Side-chain replacements in a nanobody directed at a Thermofilum pendens SWIM domain protein

The target was the zinc finger, SWIM domain protein from Thermofilum pendens.

Target sequence: MGFSGYVQKSRETRVKQALREAREIIRRTLGGQPGGSLEEALRDLYERVPREEWLRRALARYLLGTVERQGSSTWVVRGVPELGDRKPLYIVTFTGDRYECSCYRGAYGWARRRSICTHIGAVMLERRRRRIDDYAYGSQ

Starting nanobody, numbered sequentially along the chain: QVQLVESGGGLVQPGGRLRLSCAASGFTGDIDLMQWYRQSPGTERELVAAILPKSGITDYGDSVKGRFTISRDNAKTTVYLEMNSLKPEDTATYYCSAAEEDKYYWGRGTQVTVSS

The predicted pose of the binder on its target:
Amino acid sequence: MGFSGYVQKSRETRVKQALREAREIIRRTLGGQPGGSLEEALRDLYERVPREEWLRRALARYLLGTVERQGSSTWVVRGVPELGDRKPLYIVTFTGDRYECSCYRGAYGWARRRSICTHIGAVMLERRRRRIDDYAYGSQ
Amino acid sequence: QVQLVESGGGLVQPGGRLRLSCAASGFTGDIDLMQWYRQSPGTERELVAAILPKSGITDYGDSVKGRFTISRDNAKTTVYLEMNSLKPEDTATYYCSAAEEDKYYWGRGTQVTVSS
Repeated sequence: MGFSGYVQKSRETRVKQALREAREIIRRTLGGQPGGSLEEALRDLYERVPREEWLRRALARYLLGTVERQGSSTWVVRGVPELGDRKPLYIVTFTGDRYECSCYRGAYGWARRRSICTHIGAVMLERRRRRIDDYAYGSQ
Repeated sequence: QVQLVESGGGLVQPGGRLRLSCAASGFTGDIDLMQWYRQSPGTERELVAAILPKSGITDYGDSVKGRFTISRDNAKTTVYLEMNSLKPEDTATYYCSAAEEDKYYWGRGTQVTVSS
């Protein structure tokens, strides 16, 4: 039982907790229960990408605090190995008409033929939630 | 006025190398991100490489990782793409892009052709 074994177990626990929490939040939200800005953002995202397990993984990335805004159109998303990531971080951008992520060759947009990644999903959640909060409470 | 001007494209044989440059001018604020994209006729635009100027963090598309290197000249806001071990599938128009606050800018592109 080495030191790295302890560190690995602690990180896995946090990821499992985030995935469990995400499932509960999604179940309540899609079940029609009222909620705050995050739940509103989830409904909006689900209407665009109606894939519950994808949404759960995107929400888990959000709950783990992996998304860091670098500007209005640029985010960094920390990699989570338990979610299948091979890089320590990913760059997500909005290029005027679509999202792009450094994890895939493609992008998300209506002309897309490839699957949208959950890194983009997490960014879309953070972006939409922030916009809802800014409208409701004003920006300071 | 904001401009991004790419240069350094050309015709090269497989296994060859090229160095692309993107000269940025007219920006009044901090540049948050600079990137290289590429596009071939009939295909979608593909992210090649990205750099966050302030932190020096870089990332690459899977198809070019290990072969291409993005870098910048801090003094002149010029970004480079060193392209090694070029393959025919690297043939494309290469575009520089930059993000400043909530604005996103594109260059006109430079052609790279890898052919025998």

All structures and effects on binding were computed predictions rather than measurements.

Step 1. With p.Leu52His + p.Asp59Glu applied to the binder's CDR2, predicted binding fell far below that of the starting sequence, which remained the working design. Leu52 had rested against target Gln70, while Asp59 had formed a salt bridge with target Lys87 and a hydrogen bond with target Ser102. The replacements made the first site more polar and lengthened the acid at the second. The variant could not be placed reliably on the target, and their effects could not be separated.

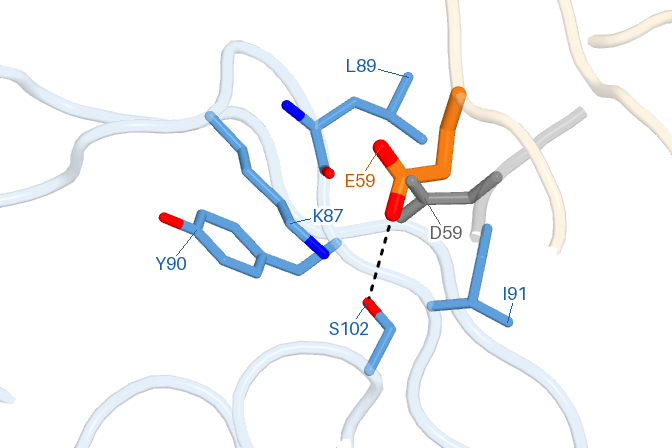
Binder p.Asp59Glu beside target Lys87 and Ser102, with the old side chain in gray, the new one in orange and target residues in blue. The close-ups each come from a single predicted structure, whose polar contacts are dashed; the description keeps to bonds found in a majority of the models.

Step 2. Carrying p.Asp59Gly alone, the binder was expected to underperform the working design by a wide margin. No dependable bound structure emerged. Glycine removed the side chain that had reached target Lys87 and Ser102, and it allows more backbone freedom, so either lost contact or a looser CDR2 could have been responsible.

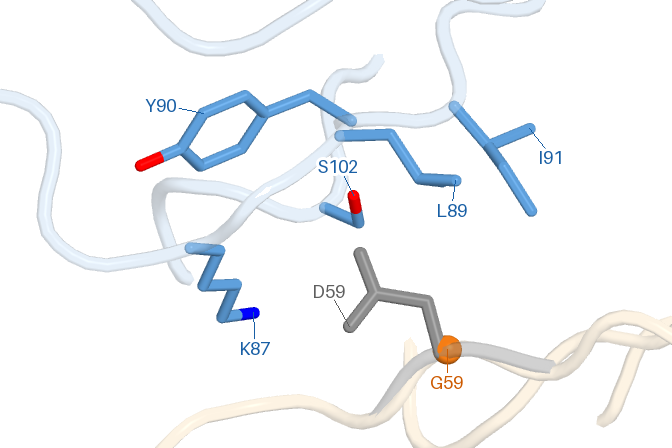
Binder p.Asp59Gly, superimposed on the earlier pose, near target Lys87, Ile91 and Ser102.

Step 3. Binding was modelled for p.Ile57Val + p.Asp59Asn, which hurt it severely and left the binder's placement uncertain. Valine shortened the side chain that had lain against Leu89 in a target strand, and asparagine removed the charge that had paired with target Lys87. Both were chemically modest changes, and neither could be singled out.

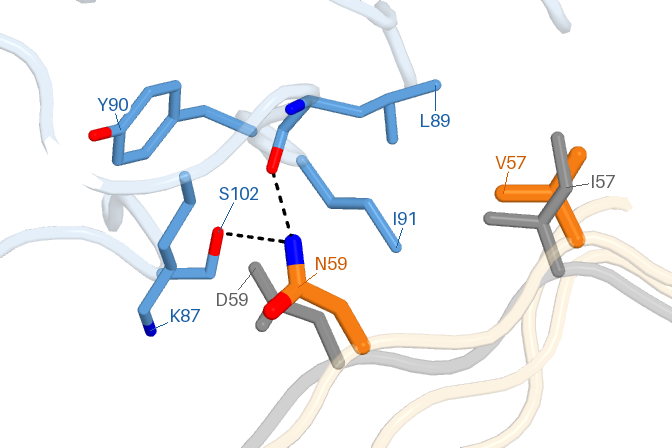
Binder p.Ile57Val + p.Asp59Asn with target Lys87, Leu89 and Ser102.

Step 4. The p.Asp32Asn + p.Leu33Arg variant was predicted to associate far less readily than the working design, and gave no convincing complex. In CDR1, Asp32 had only grazed target Gln70 and Gly71, whereas Leu33 had sat against the target strand residues Thr74, Ile91 and Thr93. A long, charged arginine plausibly suited that uncharged patch poorly, although its effect was not isolated.

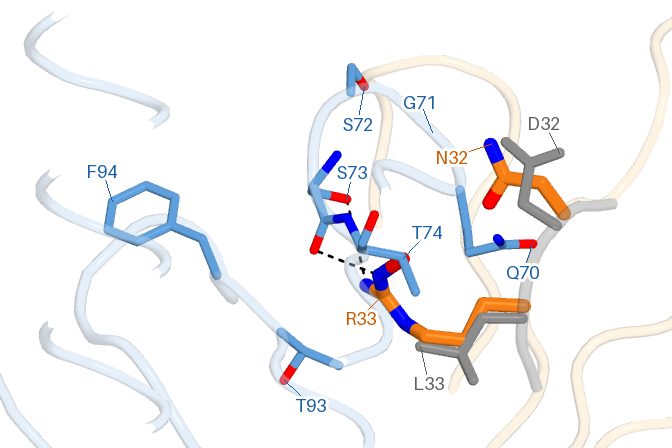
Binder p.Asp32Asn + p.Leu33Arg with target Gln70, Gly71, Thr74 and Thr93.

Step 5. With p.Asp32Pro + p.Leu52Phe applied, computed binding was sharply reduced, and no reliable orientation was found. Proline may have constrained CDR1 near target Gly71, or phenylalanine may have been too bulky where leucine had met target Gln70. The starting sequence was still the working design.

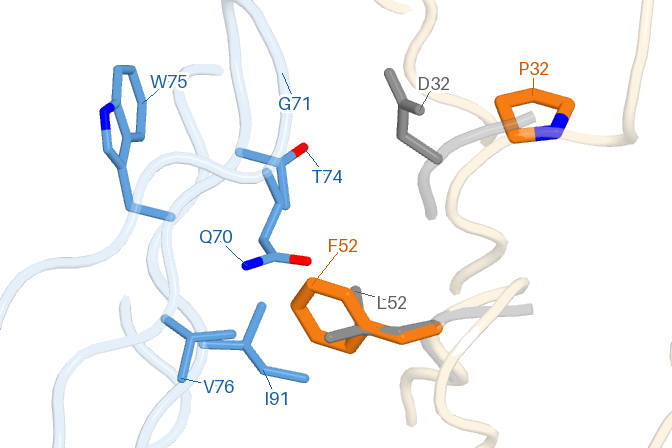
Binder p.Asp32Pro + p.Leu52Phe, superimposed on the earlier pose, near target Gln70, Gly71 and Thr74.

Step 6. With p.Ala99Leu + p.Asp102Glu included, the binder was expected to outbind the working design, and both replacements were carried forward. These CDR3 positions had previously only brushed the target. Leu99 now lay against target Ser73 and Thr93, while Glu102 made a backbone hydrogen bond to target Ser73, contacted target Phe94 and formed a salt bridge with Arg127 in a target helix. The binder also shifted: its Asp32 and Tyr104 gained hydrogen bonds to target Ser72 and Thr93, respectively, while its Leu33 left target Thr74 and its Arg45 parted from target Glu100. Longer side chains probably helped CDR3 reach the surface, but the credit belonged to the pair.

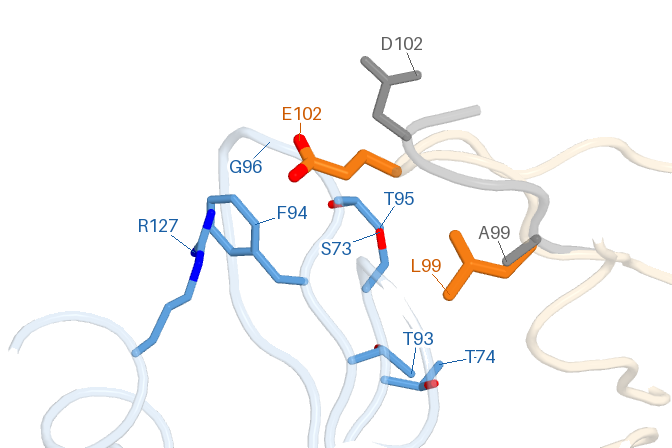
Binder p.Ala99Leu + p.Asp102Glu near target Ser73, Thr93, Phe94 and Arg127, with the old binder superimposed on the new pose.

Step 7. Binding was modelled for p.Asp59Ala + p.Tyr104Ser, which weakened it. Ala59 touched target Ile91 but gave up the links to target Lys87 and Ser102. Ser104 lost tyrosine's hydrogen bond to target Thr93 and scarcely reached target Thr95. Binder Asp62 picked up a salt bridge with Lys87, and binder Leu99 reached Thr95, but these gains apparently did not make up for the smaller side chains.

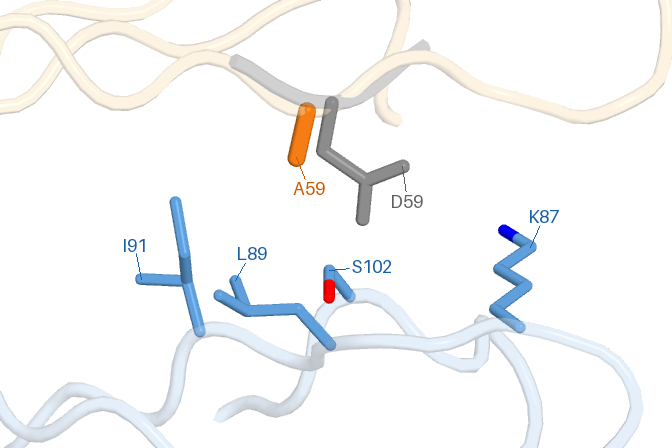
Binder p.Asp59Ala with target Lys87, Ile91 and Ser102.

Step 8. The p.Asp32Glu + p.Pro53Ile variant was predicted to associate more readily and became the working design. Asp32 had hydrogen-bonded to target Ser72 and touched target Thr74. Glu32 extended along the target from Gly71 to Thr74, bonding to the backbone of Ser72, Ser73 and Thr74 and to the hydroxyls of Ser72 and Thr74. Its extra methylene probably brought the carboxylate within reach of this loop's hydrogen-bond donors. Binder position 53 made no persistent contact before or after, though an indirect contribution remained possible.

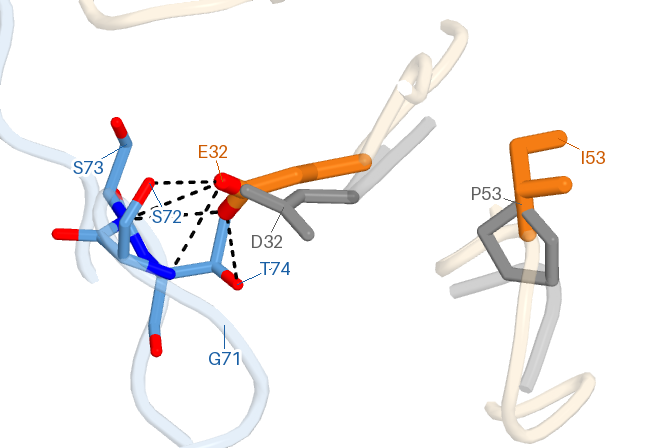
Binder p.Asp32Glu + p.Pro53Ile with target Gly71, Ser72, Ser73 and Thr74.

Step 9. With p.Glu32Lys + p.Glu101Ile applied, predicted binding dropped steeply, and the complex could not be modelled with confidence. Lysine cannot accept the hydrogen bonds that Glu32 had received from the target loop, which offered a likely explanation. Binder Glu101 had made only glancing contact with target Ser73, but its replacement could also have contributed.

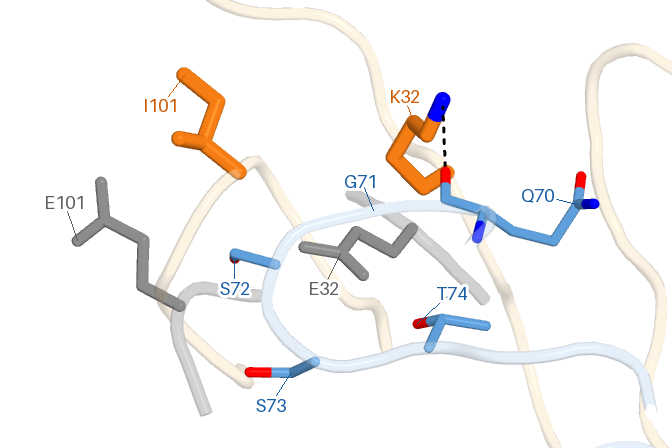
Binder p.Glu32Lys + p.Glu101Ile with target Ser72, Ser73 and Thr74.

Step 10. Carrying p.Leu99Met + p.Tyr104Trp, the binder was expected to fall short of the working design. Met99 kept leucine's contacts with target Ser73 and Thr93 and added target Thr95. Trp104 stayed against Thr95 without tyrosine's hydrogen bond to Thr93. Elsewhere, binder Glu32 fitted less closely against Ser73, and target Lys87 lost its packing with binder Asp59 and its backbone hydrogen bond with binder Tyr60. The changes in CDR3 thus seemed to disturb distant parts of the interface.

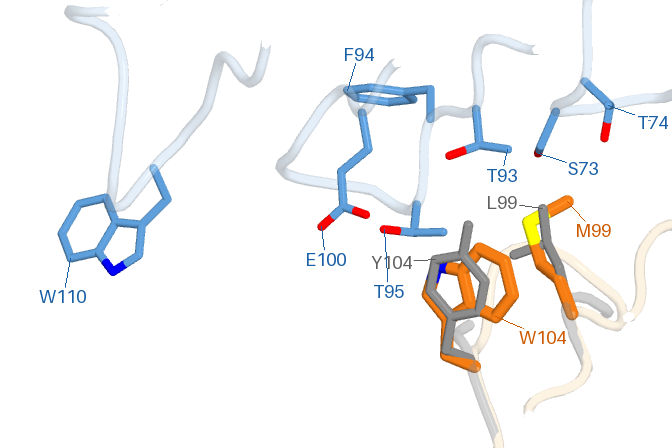
Binder p.Leu99Met + p.Tyr104Trp with target Ser73, Thr93 and Thr95.

Step 11. Binding was modelled for p.Tyr104Trp alone, which neither helped nor hurt appreciably and was not retained. The indole lay against target Thr93 and Thr95 without the former hydrogen bond. Binder Leu99 gained contact with Thr95, while binder Glu102 lost its hold on target Ser73, Phe94 and Thr95. The decline in step 10 therefore probably arose from methionine or from the combination.

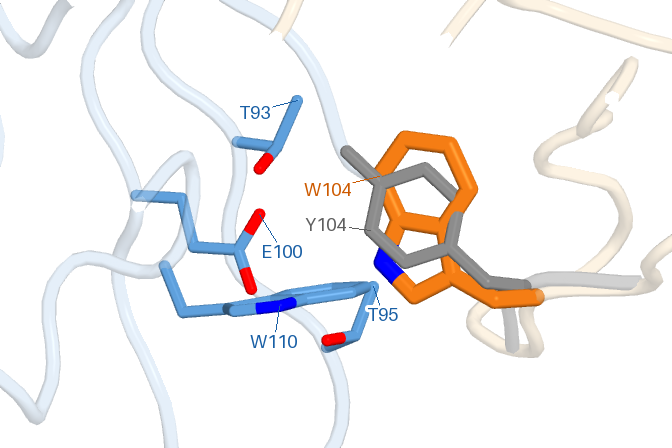
Binder p.Tyr104Trp with target Thr93, Thr95, Glu100 and Trp110.

Step 12. The p.Leu99Lys + p.Glu102Pro variant was predicted to associate much less readily than the working design. Lys99 hydrogen-bonded to target Ser73 and the backbone of target Phe94, but abandoned leucine's contact with target Thr93. Pro102 kept none of glutamate's contacts with target Ser73, Phe94 and Thr95. Binder Glu32 also lost its bonds to the target backbone at Ser73 and Thr74. The new polar contacts were apparently a poor exchange for these losses.

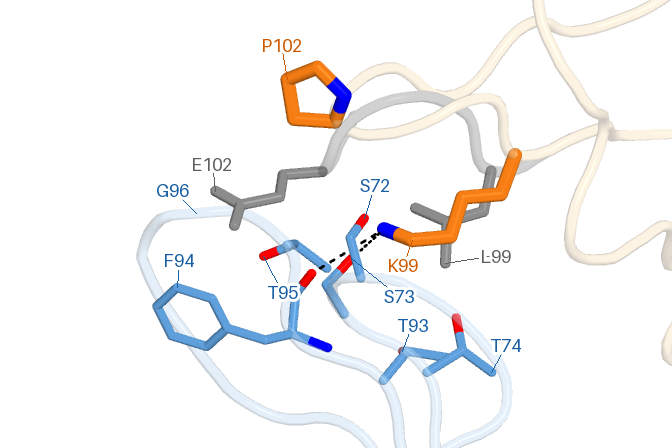
Binder p.Leu99Lys + p.Glu102Pro with target Ser73, Thr93, Phe94 and Thr95.

Step 13. With p.Leu52Glu applied, computed binding was greatly reduced, and no trustworthy bound arrangement remained. In the working design, Leu52 nestled among target Gln70, Thr74 and Ile91. A carboxylate there would presumably have had to shed water against a partly nonpolar strand surface, with no positive partner among those residues.

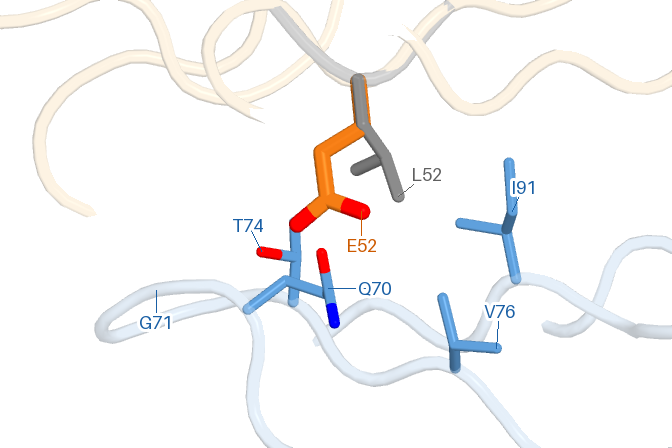
Binder p.Leu52Glu, superimposed on the earlier pose, near target Gln70, Thr74 and Ile91.

Step 14. With p.Asp59Pro + p.Tyr104Trp included, the binder was expected to underperform the working design. Pro59 touched target Leu89 and Ile91 but lacked aspartate's bonds to target Lys87 and Ser102. Binder Tyr60 lost its backbone hydrogen bond to Lys87, and binder Glu32 and Leu52 no longer packed against target Thr74. Trp104 again covered target Thr93 and Thr95. Since it had been neutral alone, proline was the likelier cause, perhaps through its constrained backbone.

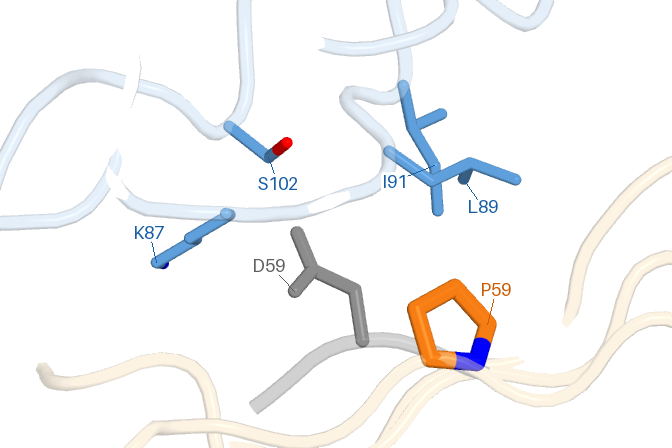
Binder p.Asp59Pro with target Lys87, Leu89, Ile91 and Ser102.

Step 15. Binding was modelled for p.Asp59Trp, which improved it, and the replacement entered the working design. Like aspartate, tryptophan contacted target Lys87 and Ile91 and hydrogen-bonded to target Ser102, but it also packed against that serine. The salt bridge with Lys87 passed to binder Asp62, and binder Arg45 gained contact with target Tyr108. A charge at position 59 was therefore dispensable. The indole probably suited the site by combining a broad packing surface with a hydrogen-bonding group.

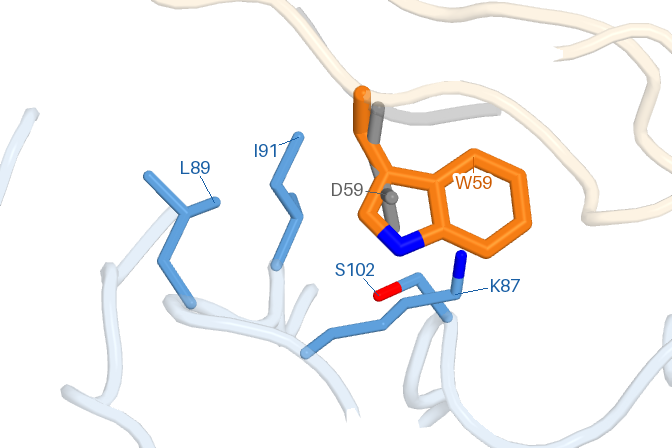
Binder p.Asp59Trp with target Lys87, Leu89, Ile91 and Ser102.

Step 16. The p.Tyr104Asn variant was predicted to associate about as readily as the working design, which was kept. Asparagine lost the hydrogen bond to target Thr93 and only skimmed target Thr95, while binder Arg45 ceased to pack against target Tyr108. The tyrosine's contacts thus appeared to contribute little.

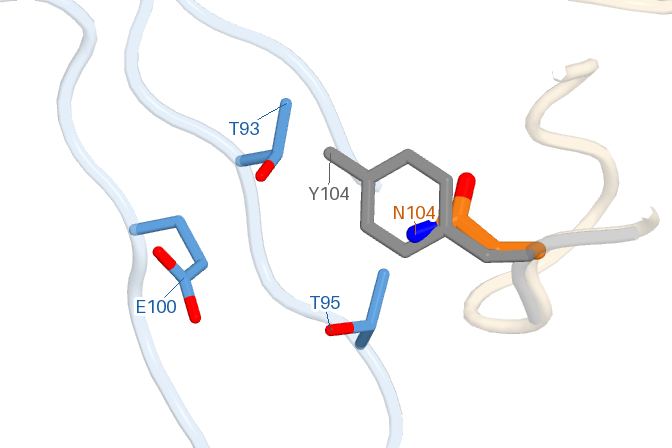
Binder p.Tyr104Asn with target Thr93, Thr95 and Glu100.

Step 17. With p.Asp30Gly + p.Leu52Ala applied, predicted binding was roughly maintained, and neither replacement was adopted. Binder position 30 had no lasting target contact in either form. Ala52 still met target Gln70 but no longer reached target Thr74 or Ile91. Among other adjustments, binder Leu33 came against Thr74, possibly compensating. Set beside step 13, this suggested that position 52 tolerated a smaller side chain far better than a negative charge.

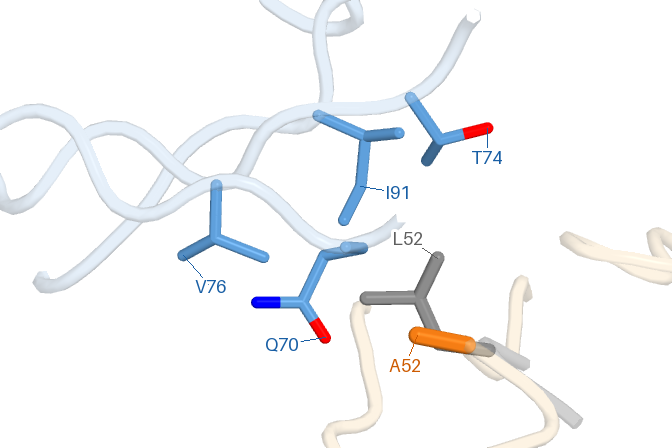
Binder p.Leu52Ala with target Gln70, Thr74 and Ile91.

Step 18. Carrying p.Tyr104Arg, the binder was expected to track the working design closely, and tyrosine was retained. Arginine preserved the hydrogen bond to target Thr93 and exchanged contact with target Thr95 for a salt bridge with target Glu100. Binder Glu102 gained a backbone hydrogen bond with target Gly96. Binder Glu32 gained a hydrogen bond to target Ser73 but packed less closely along that loop, so gains and losses may have cancelled.

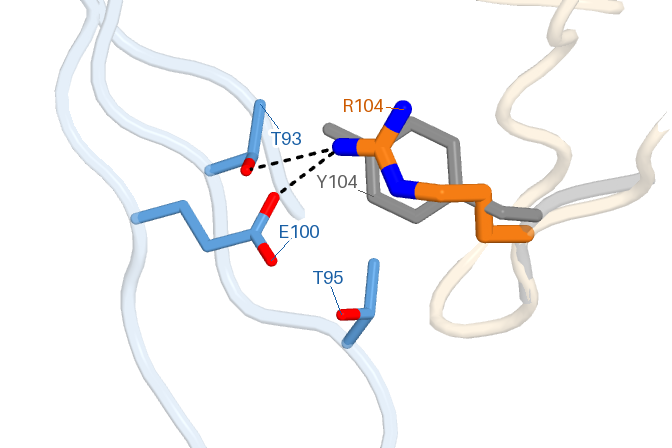
Binder p.Tyr104Arg with target Thr93, Thr95 and Glu100.

The best design overall was that of step 15, which carried p.Asp32Glu + p.Pro53Ile + p.Asp59Trp + p.Ala99Leu + p.Asp102Glu. It was predicted to bind far better than the starting nanobody, and its interface was modelled with confidence.

Final sequence: QVQLVESGGGLVQPGGRLRLSCAASGFTGDIELMQWYRQSPGTERELVAAILIKSGITWYGDSVKGRFTISRDNAKTTVYLEMNSLKPEDTATYYCSALEEEKYYWGRGTQVTVSS

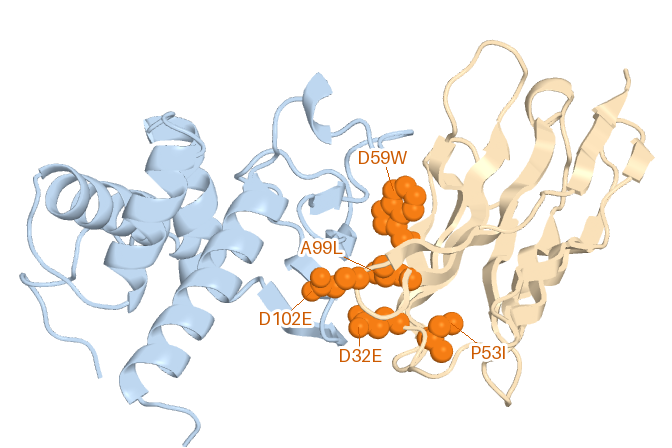
The whole final complex, with the target in pale blue, the binder in pale orange and side chains that differ from the start as orange spheres.

The predictions favored a binder that held the target's Ser72 and Ser73 loop and covered the neighboring strands. At binder position 32 they favored glutamate, a hydrogen-bond acceptor long enough to reach the loop backbone, introduced together with Ile53. In CDR3 they favored the pair Leu99 and Glu102, against target Ser73 and Thr93 to Thr95. The clearest single preference was for tryptophan at binder position 59, offering both packing and a hydrogen bond at the site formed by target Lys87, Ile91 and Ser102. The binder's aliphatic Leu33, Leu52 and Ile57 covered the strand surface around target Val76, Leu89 and Ile91. Its acidic Asp62 paired with target Arg86 and Lys87, and its Glu46 with target Arg105, although neither acid was varied. Binder position 104 was permissive, accepting tyrosine, tryptophan, asparagine or arginine.

The predictions most clearly disfavored glycine at binder position 59 and a negative charge at 52. Less certainly, because the replacements came in pairs, they also disfavored positive charges at 32, 33 and 99, proline at 32, 59 and 102, aromatic rings at 52, methionine at 99, and alanine, asparagine or glutamate at 59.